Target: a bacterial carboxypeptidase regulatory-like domain-containing protein.

Target sequence: MTRKPHIISGHVHEPNGRPAVGARIYFLAAPVAVADMALVTDQHGQFTLPAPASGTYQLGCTADGFAPATVTVDVAEEDARVEIELRR

Starting nanobody (VHH), numbered sequentially along the chain: QVQLVESGGGLVQPGGSLRLSCAASGFTSSKIIMNWYRQVPGQGLEWVTSIDSDGFPSYADSVKGRFTVSRDNPKSTVSLQMNSLKPEDTGVYYCMALEFGLGLTEHWGQGTQVTVSS

A model of the two together, with the target as the first chain:
């Protein structure tokens, strides 16, 4: 029961609140080995990443026109949700 | 220990070109985002471009189409080709690496001066 894999779901937006479409999201650090591939945000700025273990994850986000963003996400007993605001 | 050394700055006329290089060493992680920032006189530090570990580049709107960032992973170098330079591009250009290991670490070079003047 407690070994169900968790999900990190997220939303990337520009400073004006518009969704950041086509932004690249990737793991920079994880408590266990994770996939070494970038994901791309959808038309609504949304992405989903598997979080196979509880612990601290660090995500990177790059998008054309914006400086790179990083965020720390703690995954414990529930799926985690993160908001990423890009900056110029 | 991590070292970032910029080179290639100089004085150039408007419309000219320069190629900056950043020699990097000492990383313990393969997941590194390499960045160029610039300090423009009278303004704060401005992000210019980034290139991720997969080699996918990102550019500030002010330099898009004129600047090209590239990465040579075997040589641990990042290059910035700057074409069609304008006086507004004048500043000190810094290489910065985002590295993840025991935490998020920003590594900065000492900078190289770029001056665009007629």
């Amino acid at each position: 029961m407690t070994r169900k894999p968790h999900i990190i779901s997220g939303h990337v937006h520009e400073p004006n609140g518009r969704p950041a479409v086509g932004a690249r999201i990737y793991f920079l650090a994880a408590p266990v080995a994770v996939a070494d591939m970038a994901l791309v945000t959808d038309q609504h700025g949304q992405f989903t990443l598997p979080a196979p273990a509880s612990g601290t994850y660090q995500l990177g986000c790059t998008a054309d026109g914006f400086a790179p963003a990083t965020v720390t996400v703690d995954v414990a007993e529930e799926d985690a949700r993160v908001e990423i605001e890009l900056r110029r | 220990q991590v070292q970032l050394v910029e080179s290639g700055g100089g004085l150039v006329q408007p419309g000219g070109s320069l190629r900056l290089s950043c020699a990097a060493s000492g990383f313990t992680s393969s997941k590194i985002i390499m960045n160029w920032y610039r300090q423009v006189p009278g303004q704060g530090l401005e992000w210019v471009t980034s290139i991720d570990s997969d080699g996918f580049p990102s550019y500030a709107d002010s330099v898009k189409g004129r600047f090209t960032v590239s990465r040579d992973n075997p040589k641990s170098t990042v290059s910035l080709q700057m074409n069609s330079l304008k006086p507004e591009d004048t500043g000190v250009y810094y290489c910065m690496a985002l590295e993840f290991g025991l935490g998020l670490t920003e590594h900065w070079g000492q900078g190289t001066q770029v001056t665009v003047s007629s």

All structures and binding outcomes below were computed, and none was measured.

## Design 1: position 58

With Ser58 to Asn in the binder's CDR2, the design was expected to bind about as well as its parent, the starting nanobody. Neither could be placed reliably on the target, so there were no contacts to compare. The replacement was not kept.

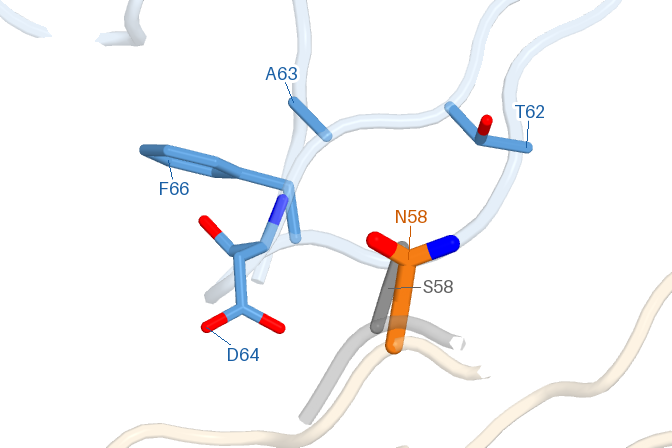
Binder Ser58 to Asn near target Thr62, Ala63, Asp64 and Phe66, with the old side chain gray, the new one orange and target residues blue. In every panel, a dashed line is a polar contact in that particular model; the text follows the consensus of the predictions, so the two can differ.

## Design 2: position 32

Ile32 to Thr in CDR1 greatly improved predicted target engagement. The nanobody now had a well-defined pose, although Thr32 itself made no lasting contact with the target. The benefit was presumably indirect, perhaps through a small polar side chain favoring a useful CDR1 conformation. This design became the parent.

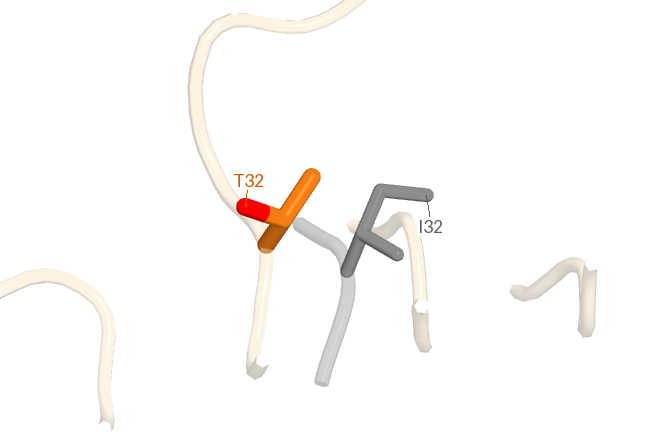
Binder Ile32 to Thr, with no target residue close enough to be drawn.

## Design 3: positions 52, 54 and 103

Predicted affinity was severely compromised by Asp52 to Trp and Asp54 to Met in CDR2, together with Gly103 to Met in CDR3. In the parent, both aspartates formed salt bridges with target Arg24, and Asp52 also lay against target Tyr26 and hydrogen-bonded to it. Gly103 only grazed target Leu28.

The new design had no reliable pose. Exchanging small acidic residues for bulky hydrophobic ones may have both crowded the site and left the arginine unpaired, but no single replacement could be blamed. The parent was retained.

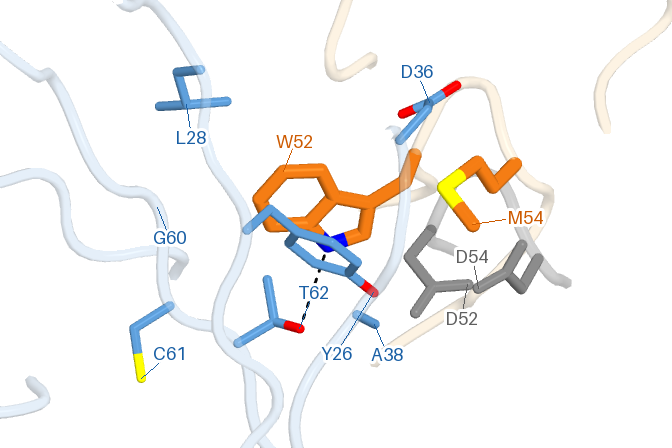
Binder Asp52 to Trp and Asp54 to Met, with target Tyr26, Leu28, Asp36, Ala38, Gly60, Cys61 and Thr62.

## Design 4: positions 58 and 102

The predicted effect of Ser58 to Thr in CDR2 and Leu102 to Arg in CDR3 was beneficial. Ser58 had only brushed target Thr62, Ala63 and Asp64, whereas threonine, with its extra methyl group, sat firmly against Ala63 and Asp64. Neither residue at position 102 held a steady target contact. Elsewhere, binder Leu98 came to rest on target Leu28.

Closer packing at position 58 was a plausible explanation, though this design could not separate the replacements. Both were carried forward.

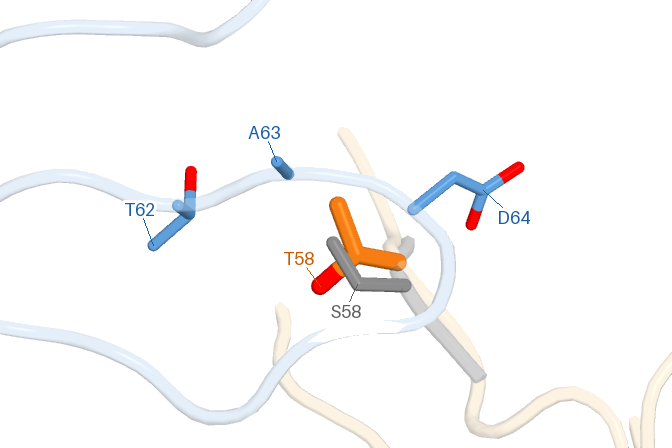
Binder Ser58 to Thr beside target Thr62, Ala63 and Asp64.

## Design 5: position 101

Given Gly101 to Ser in CDR3, the design was expected to fall far short of the parent in binding. The glycine's light touch on target Leu28 disappeared, and binder Leu98 and Leu104 also left that residue, with Leu98 now meeting target Pro68. Binder Lys31 stopped packing against target Asp36.

Such widespread changes suggested that the loop needed the flexibility or compactness of glycine to fit around Leu28. Gly101 stayed.

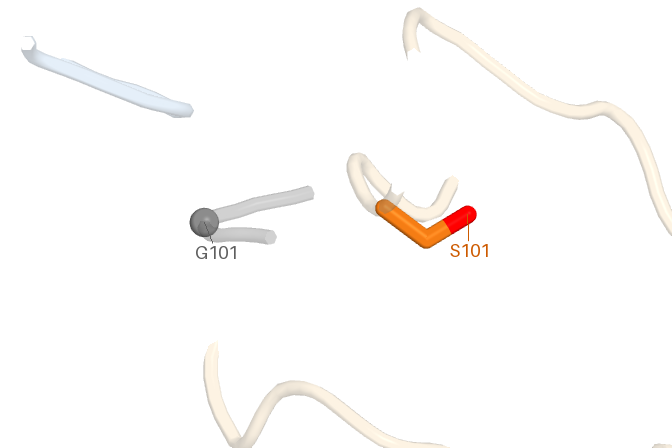
Binder Gly101 to Ser, with the old binder laid onto the new pose and no target residue close enough to be drawn.

## Design 6: positions 50, 103 and 104

Ser50 to Arg in CDR2, with Gly103 to Ala and Leu104 to Phe in CDR3, sharply reduced predicted engagement. In the parent, Ser50 grazed target Pro68, Gly103 grazed target Leu28, and Leu104 lay against target Leu28 and Gln58. The new design could not be placed with confidence. Every replacement added bulk, so crowding was possible, but its source was unresolved. None was kept.

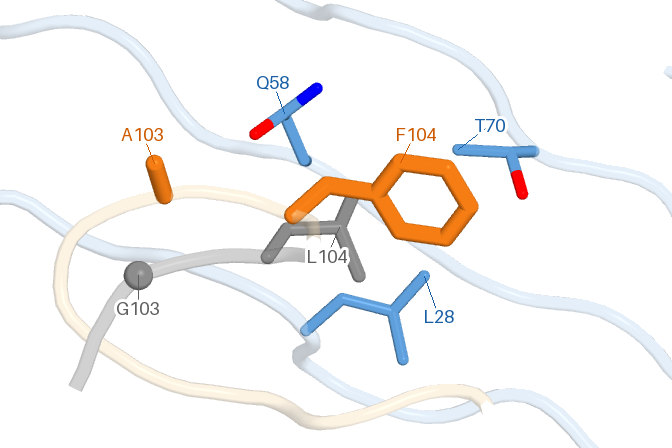
Binder Leu104 to Phe and Gly103 to Ala, laid onto the earlier design's pose, with target Leu28, Gln58 and Thr70.

## Design 7: position 103

For Gly103 to Lys in CDR3, predicted affinity improved. Lysine made only the same marginal contact with target Leu28 as glycine, and binder Leu98 lost its packing there, so the contacts did not explain the gain. The position could evidently accept a long side chain. This design became the parent.

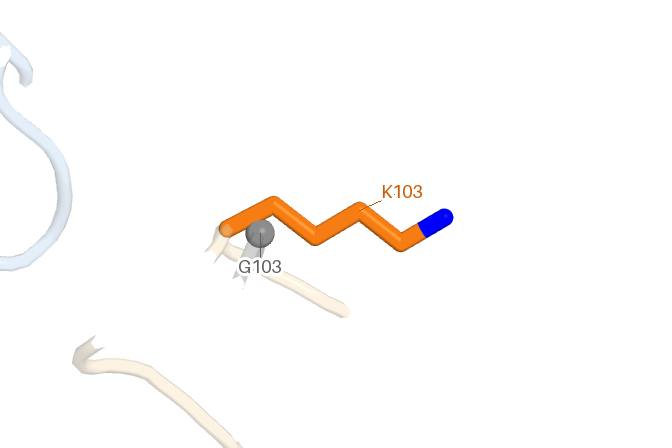
Binder Gly103 to Lys, with no target residue near enough to be shown.

## Design 8: position 58

Returning Thr58 to Ser was predicted to be detrimental. Firm packing against target Ala63 and Asp64 gave way to glancing contacts with those residues and Thr62, while binder Leu98 gained contact with target Pro68. This reversal isolated position 58 and supported the idea that threonine's methyl group filled useful space. Thr58 was retained.

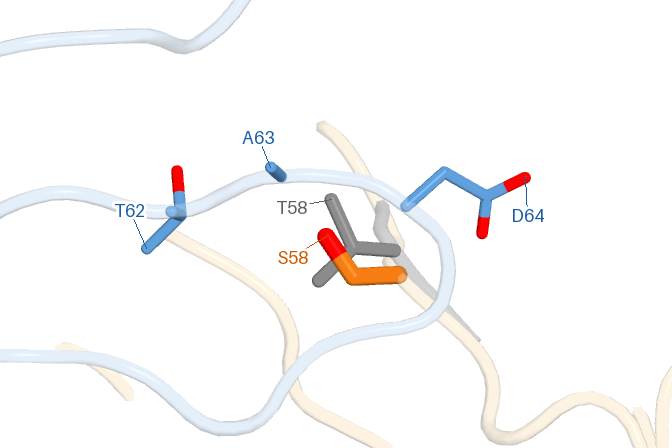
Binder Thr58 to Ser beside target Thr62, Ala63 and Asp64.

## Design 9: position 35

With Asn35 to Lys in CDR1, the design was expected to bind far less well than the parent. Asn35 had sat just within reach of target Pro68, and with lysine no dependable pose remained. A long, charged side chain probably had neither room nor a charge partner near that nonpolar ring. The replacement was dropped.

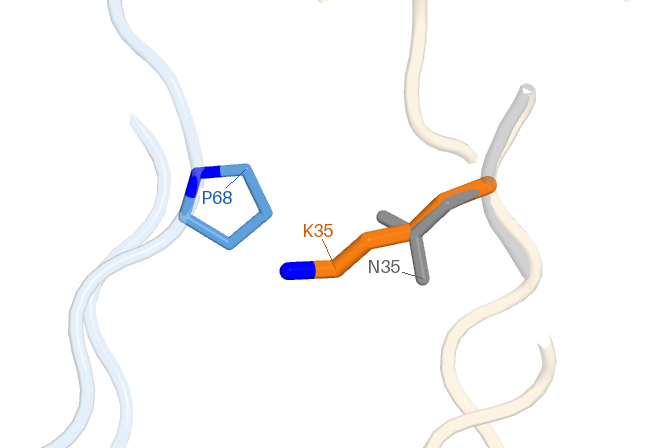
Binder Asn35 to Lys, laid onto the earlier design's pose, with target Pro68.

## Design 10: positions 52, 54 and 58

Asp52 to Glu, Asp54 to Thr and Thr58 to Ser, all in CDR2, greatly reduced modelled engagement. Glu52 kept the salt bridge to target Arg24 and lay along its side chain, but gave up the hydrogen bond and packing with target Tyr26, bonding to target Thr62 instead. Position 54 only skimmed Arg24 before and after.

Ser58 again loosened the fit against target Ala63 and Asp64, and binder Leu98 again reached target Pro68. That replacement had been unfavorable alone and probably contributed here. The parent stood.

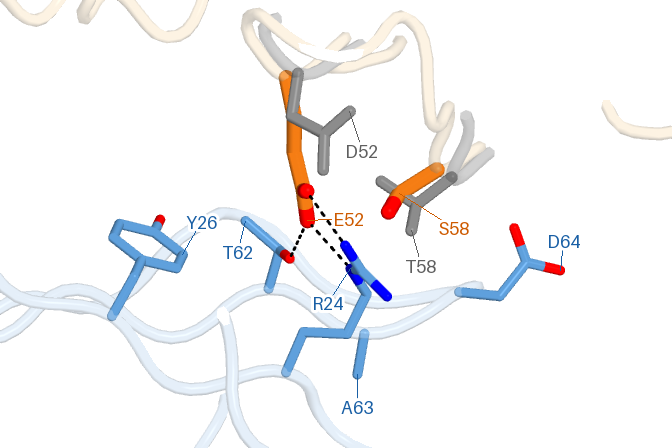
Binder Asp52 to Glu and Thr58 to Ser, with target Arg24, Tyr26, Thr62, Ala63 and Asp64.

## Design 11: position 52

Predicted affinity was compromised by Asp52 to Glu alone, though less than in design 10. Glutamate again paired with and packed against target Arg24, and traded the contacts with target Tyr26 for a hydrogen bond to target Thr62. Since the charge was unchanged, the extra methylene appeared to be the problem: it may have made the side chain too long to fit beside Tyr26. Asp52 remained in the parent.

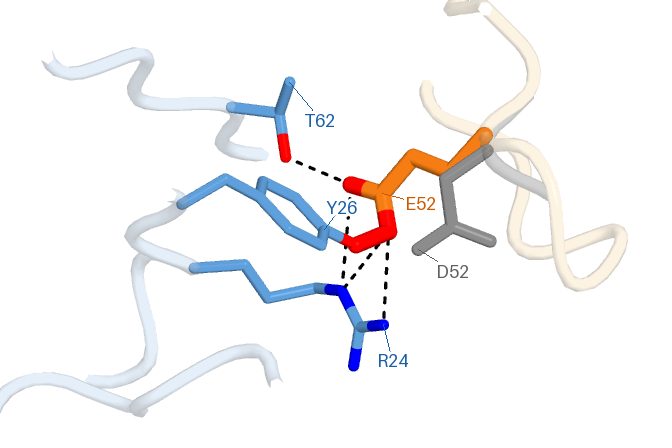
Binder Asp52 to Glu with target Arg24, Tyr26 and Thr62.

## Design 12: positions 52, 54 and 57

The computed effect of Asp52 to Glu, Asp54 to Thr and Pro57 to Thr in CDR2 was strongly detrimental. Glu52 held only its salt bridge to target Arg24, losing Tyr26, and Thr54 had no steady contact. Position 57 still just reached target Asp64, while binder Lys31 lost its packing against target Asp36.

Both designs combining Glu52 with Thr54 fared worse than Glu52 alone. This hinted that Asp54 mattered, although each carried a further replacement. Nothing was carried forward.

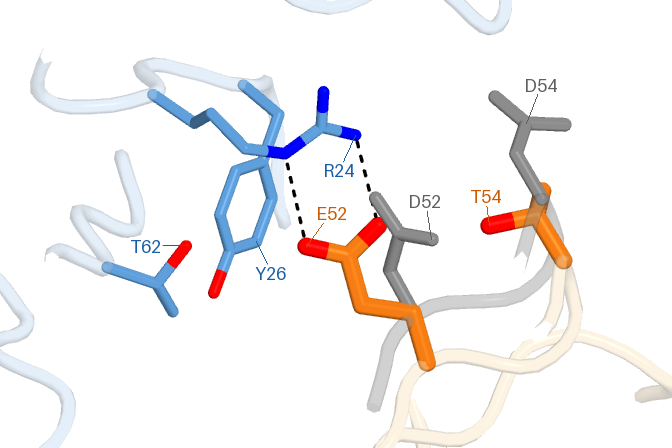
Binder Asp52 to Glu and Asp54 to Thr, with target Arg24, Tyr26 and Thr62.

## Design 13: position 32

Given Thr32 to Val in CDR1, the design was expected to fall well below the parent in binding. Neither residue made steady contact with the target. Valine has nearly the shape of threonine but carries a methyl in place of the hydroxyl. Together with the poor showing of isoleucine, this suggested that the hydroxyl mattered, possibly in organizing the binder's own loop. Thr32 stayed.

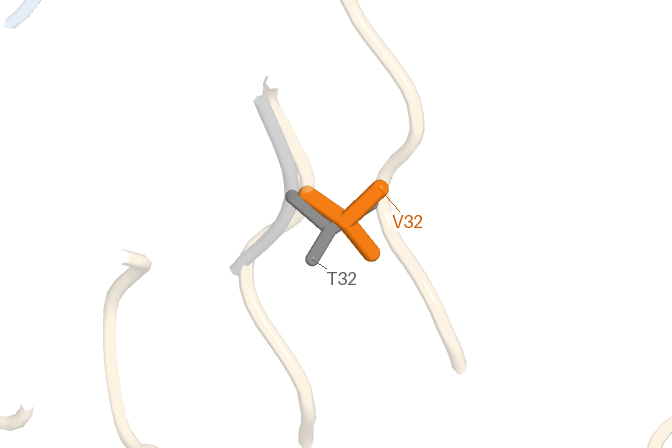
Binder Thr32 to Val, with no target residue within drawing range.

## Design 14: positions 59 and 100

Tyr59 to Gln in CDR2 and Phe100 to Trp in CDR3 greatly lowered predicted engagement. Gln59 preserved the backbone hydrogen bonds to target Asp64 and Gly65, and Trp100 rested on target Leu28 as phenylalanine had. Binder Leu104 even gained contact with target Thr70. The contacts therefore did not account for the loss, which could not be assigned to either replacement. Both were discarded.

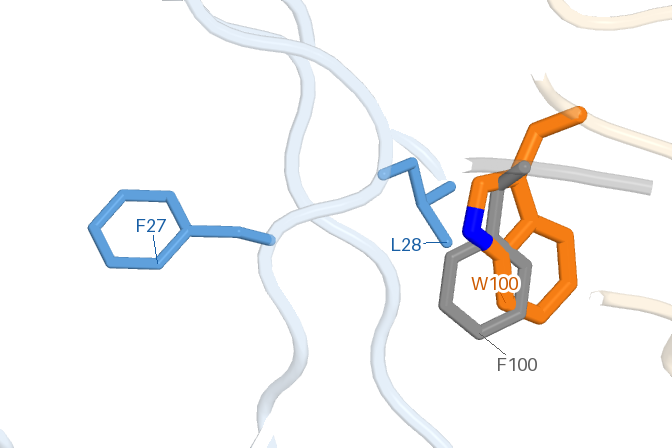
Binder Phe100 to Trp beside target Phe27 and Leu28.

## Design 15: position 57

For Pro57 to Thr in CDR2, predicted affinity improved. Both residues made only faint contact with target Asp64, so no new interaction explained the gain. Removing the proline ring may have relaxed the backbone next to binder Thr58 and Tyr59. The result also made Thr57 an unlikely cause of the loss in design 12. This design became the parent.

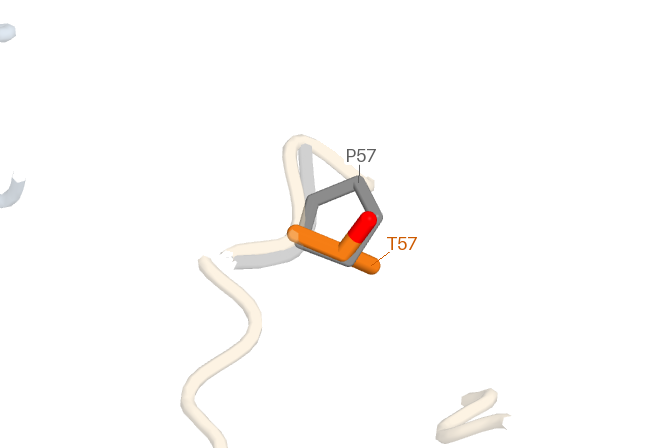
Binder Pro57 to Thr, with no target residue close enough to appear.

## Design 16: positions 31, 52 and 99

Together, Lys31 to Arg in CDR1, Asp52 to Gly in CDR2 and Glu99 to Val in CDR3 were predicted to benefit affinity. Arg31 kept the salt bridge to target Asp36, packed against it and added hydrogen bonds to the backbone of target Val34 and Ala35, as its broad guanidinium group allows. Val99 lightly touched target Leu28, where glutamate had made no steady contact.

Gly52 gave up the salt bridge to target Arg24 and only grazed Tyr26. However, binder Asp54 took over hydrogen bonding to Tyr26, and binder Ile33 settled against target Leu28 and Thr62. Removing a side chain may have let these neighbors approach, consistent with the poorer results for larger residues at position 52. No replacement could be credited individually, and all three were carried forward.

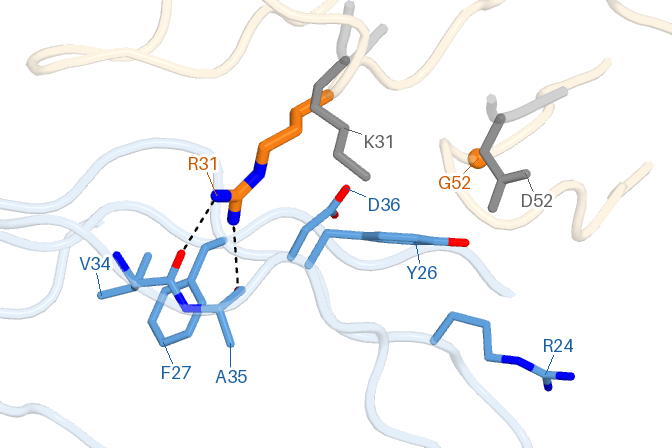
Binder Lys31 to Arg and Asp52 to Gly, with target Arg24, Tyr26, Phe27, Val34, Ala35 and Asp36.

## Design 17: position 50

With Ser50 to Asn in CDR2, the design was expected to bind much more weakly than the parent. Serine had lightly touched target Thr62 and Pro68. Asparagine pressed against Thr62, and binder Asp54 lost its packing with target Ala38. The larger side chain may have nudged CDR2 out of place, which would also fit the result with Arg50 in design 6. Ser50 was retained.

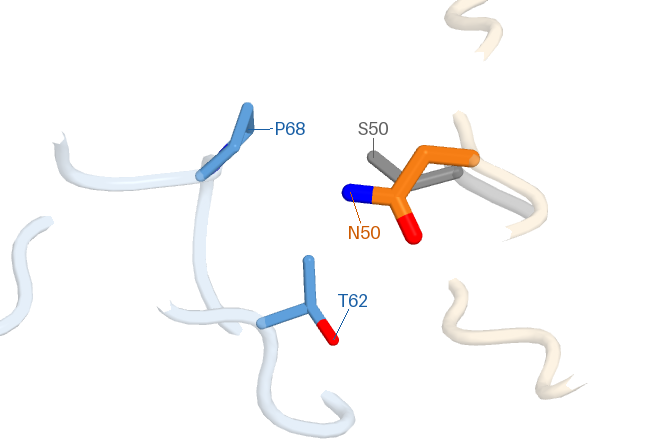
Binder Ser50 to Asn with target Thr62 and Pro68.

## Final design

Design 16 was the best overall, with a confidently modelled interface and far better predicted binding than the start. It carried Arg31, Thr32, Gly52, Thr57, Thr58, Val99, Arg102 and Lys103.

Final sequence: QVQLVESGGGLVQPGGSLRLSCAASGFTSSRTIMNWYRQVPGQGLEWVTSIGSDGFTTYADSVKGRFTVSRDNPKSTVSLQMNSLKPEDTGVYYCMALVFGRKLTEHWGQGTQVTVSS

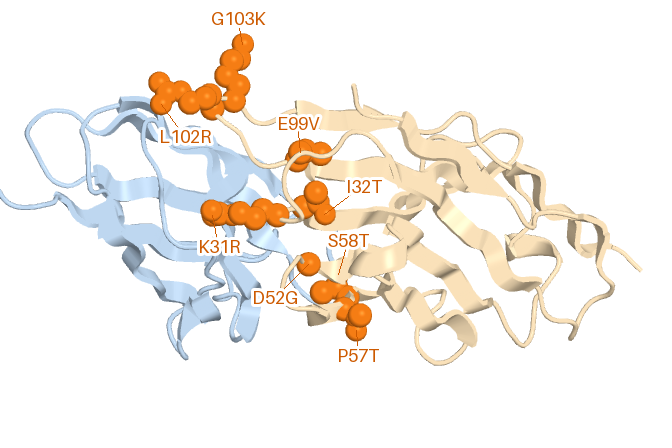
The whole final complex, with the target pale blue, the binder pale orange and side chains that differ from the start as orange spheres.

## What the predictions favored

The predictions favored a hydrophobic cluster around target Leu28, supplied by binder Ile33, Leu98, Phe100 and Leu104. Phe100 also covered target Phe27, Ala29 and Val34, and Leu104 reached target Gln58 and Thr70. Binder Gly101 formed a backbone hydrogen bond with Leu28.

Along target residues 62 to 68, the preferred fit came from threonine at binder position 58, backbone hydrogen bonds from Tyr59, and framework Trp47 lying across target Gly65 to Pro68. Charge pairs joined binder Arg31 to target Asp36, binder Asp61 to target Arg88, and binder Lys64 to target Asp64. Near target Tyr26 and Arg24, the best arrangement had a small residue at binder position 52, Asp54 bonding to the tyrosine and Phe56 against the arginine.

Threonine at binder positions 32 and 57 and lysine at 103 were favored despite little or no target contact. The predictions argued against valine or isoleucine at 32, serine at 58, and larger side chains in place of Asn35, Ser50 or Gly101. They also disfavored glutamate at 52, even with its salt bridge intact.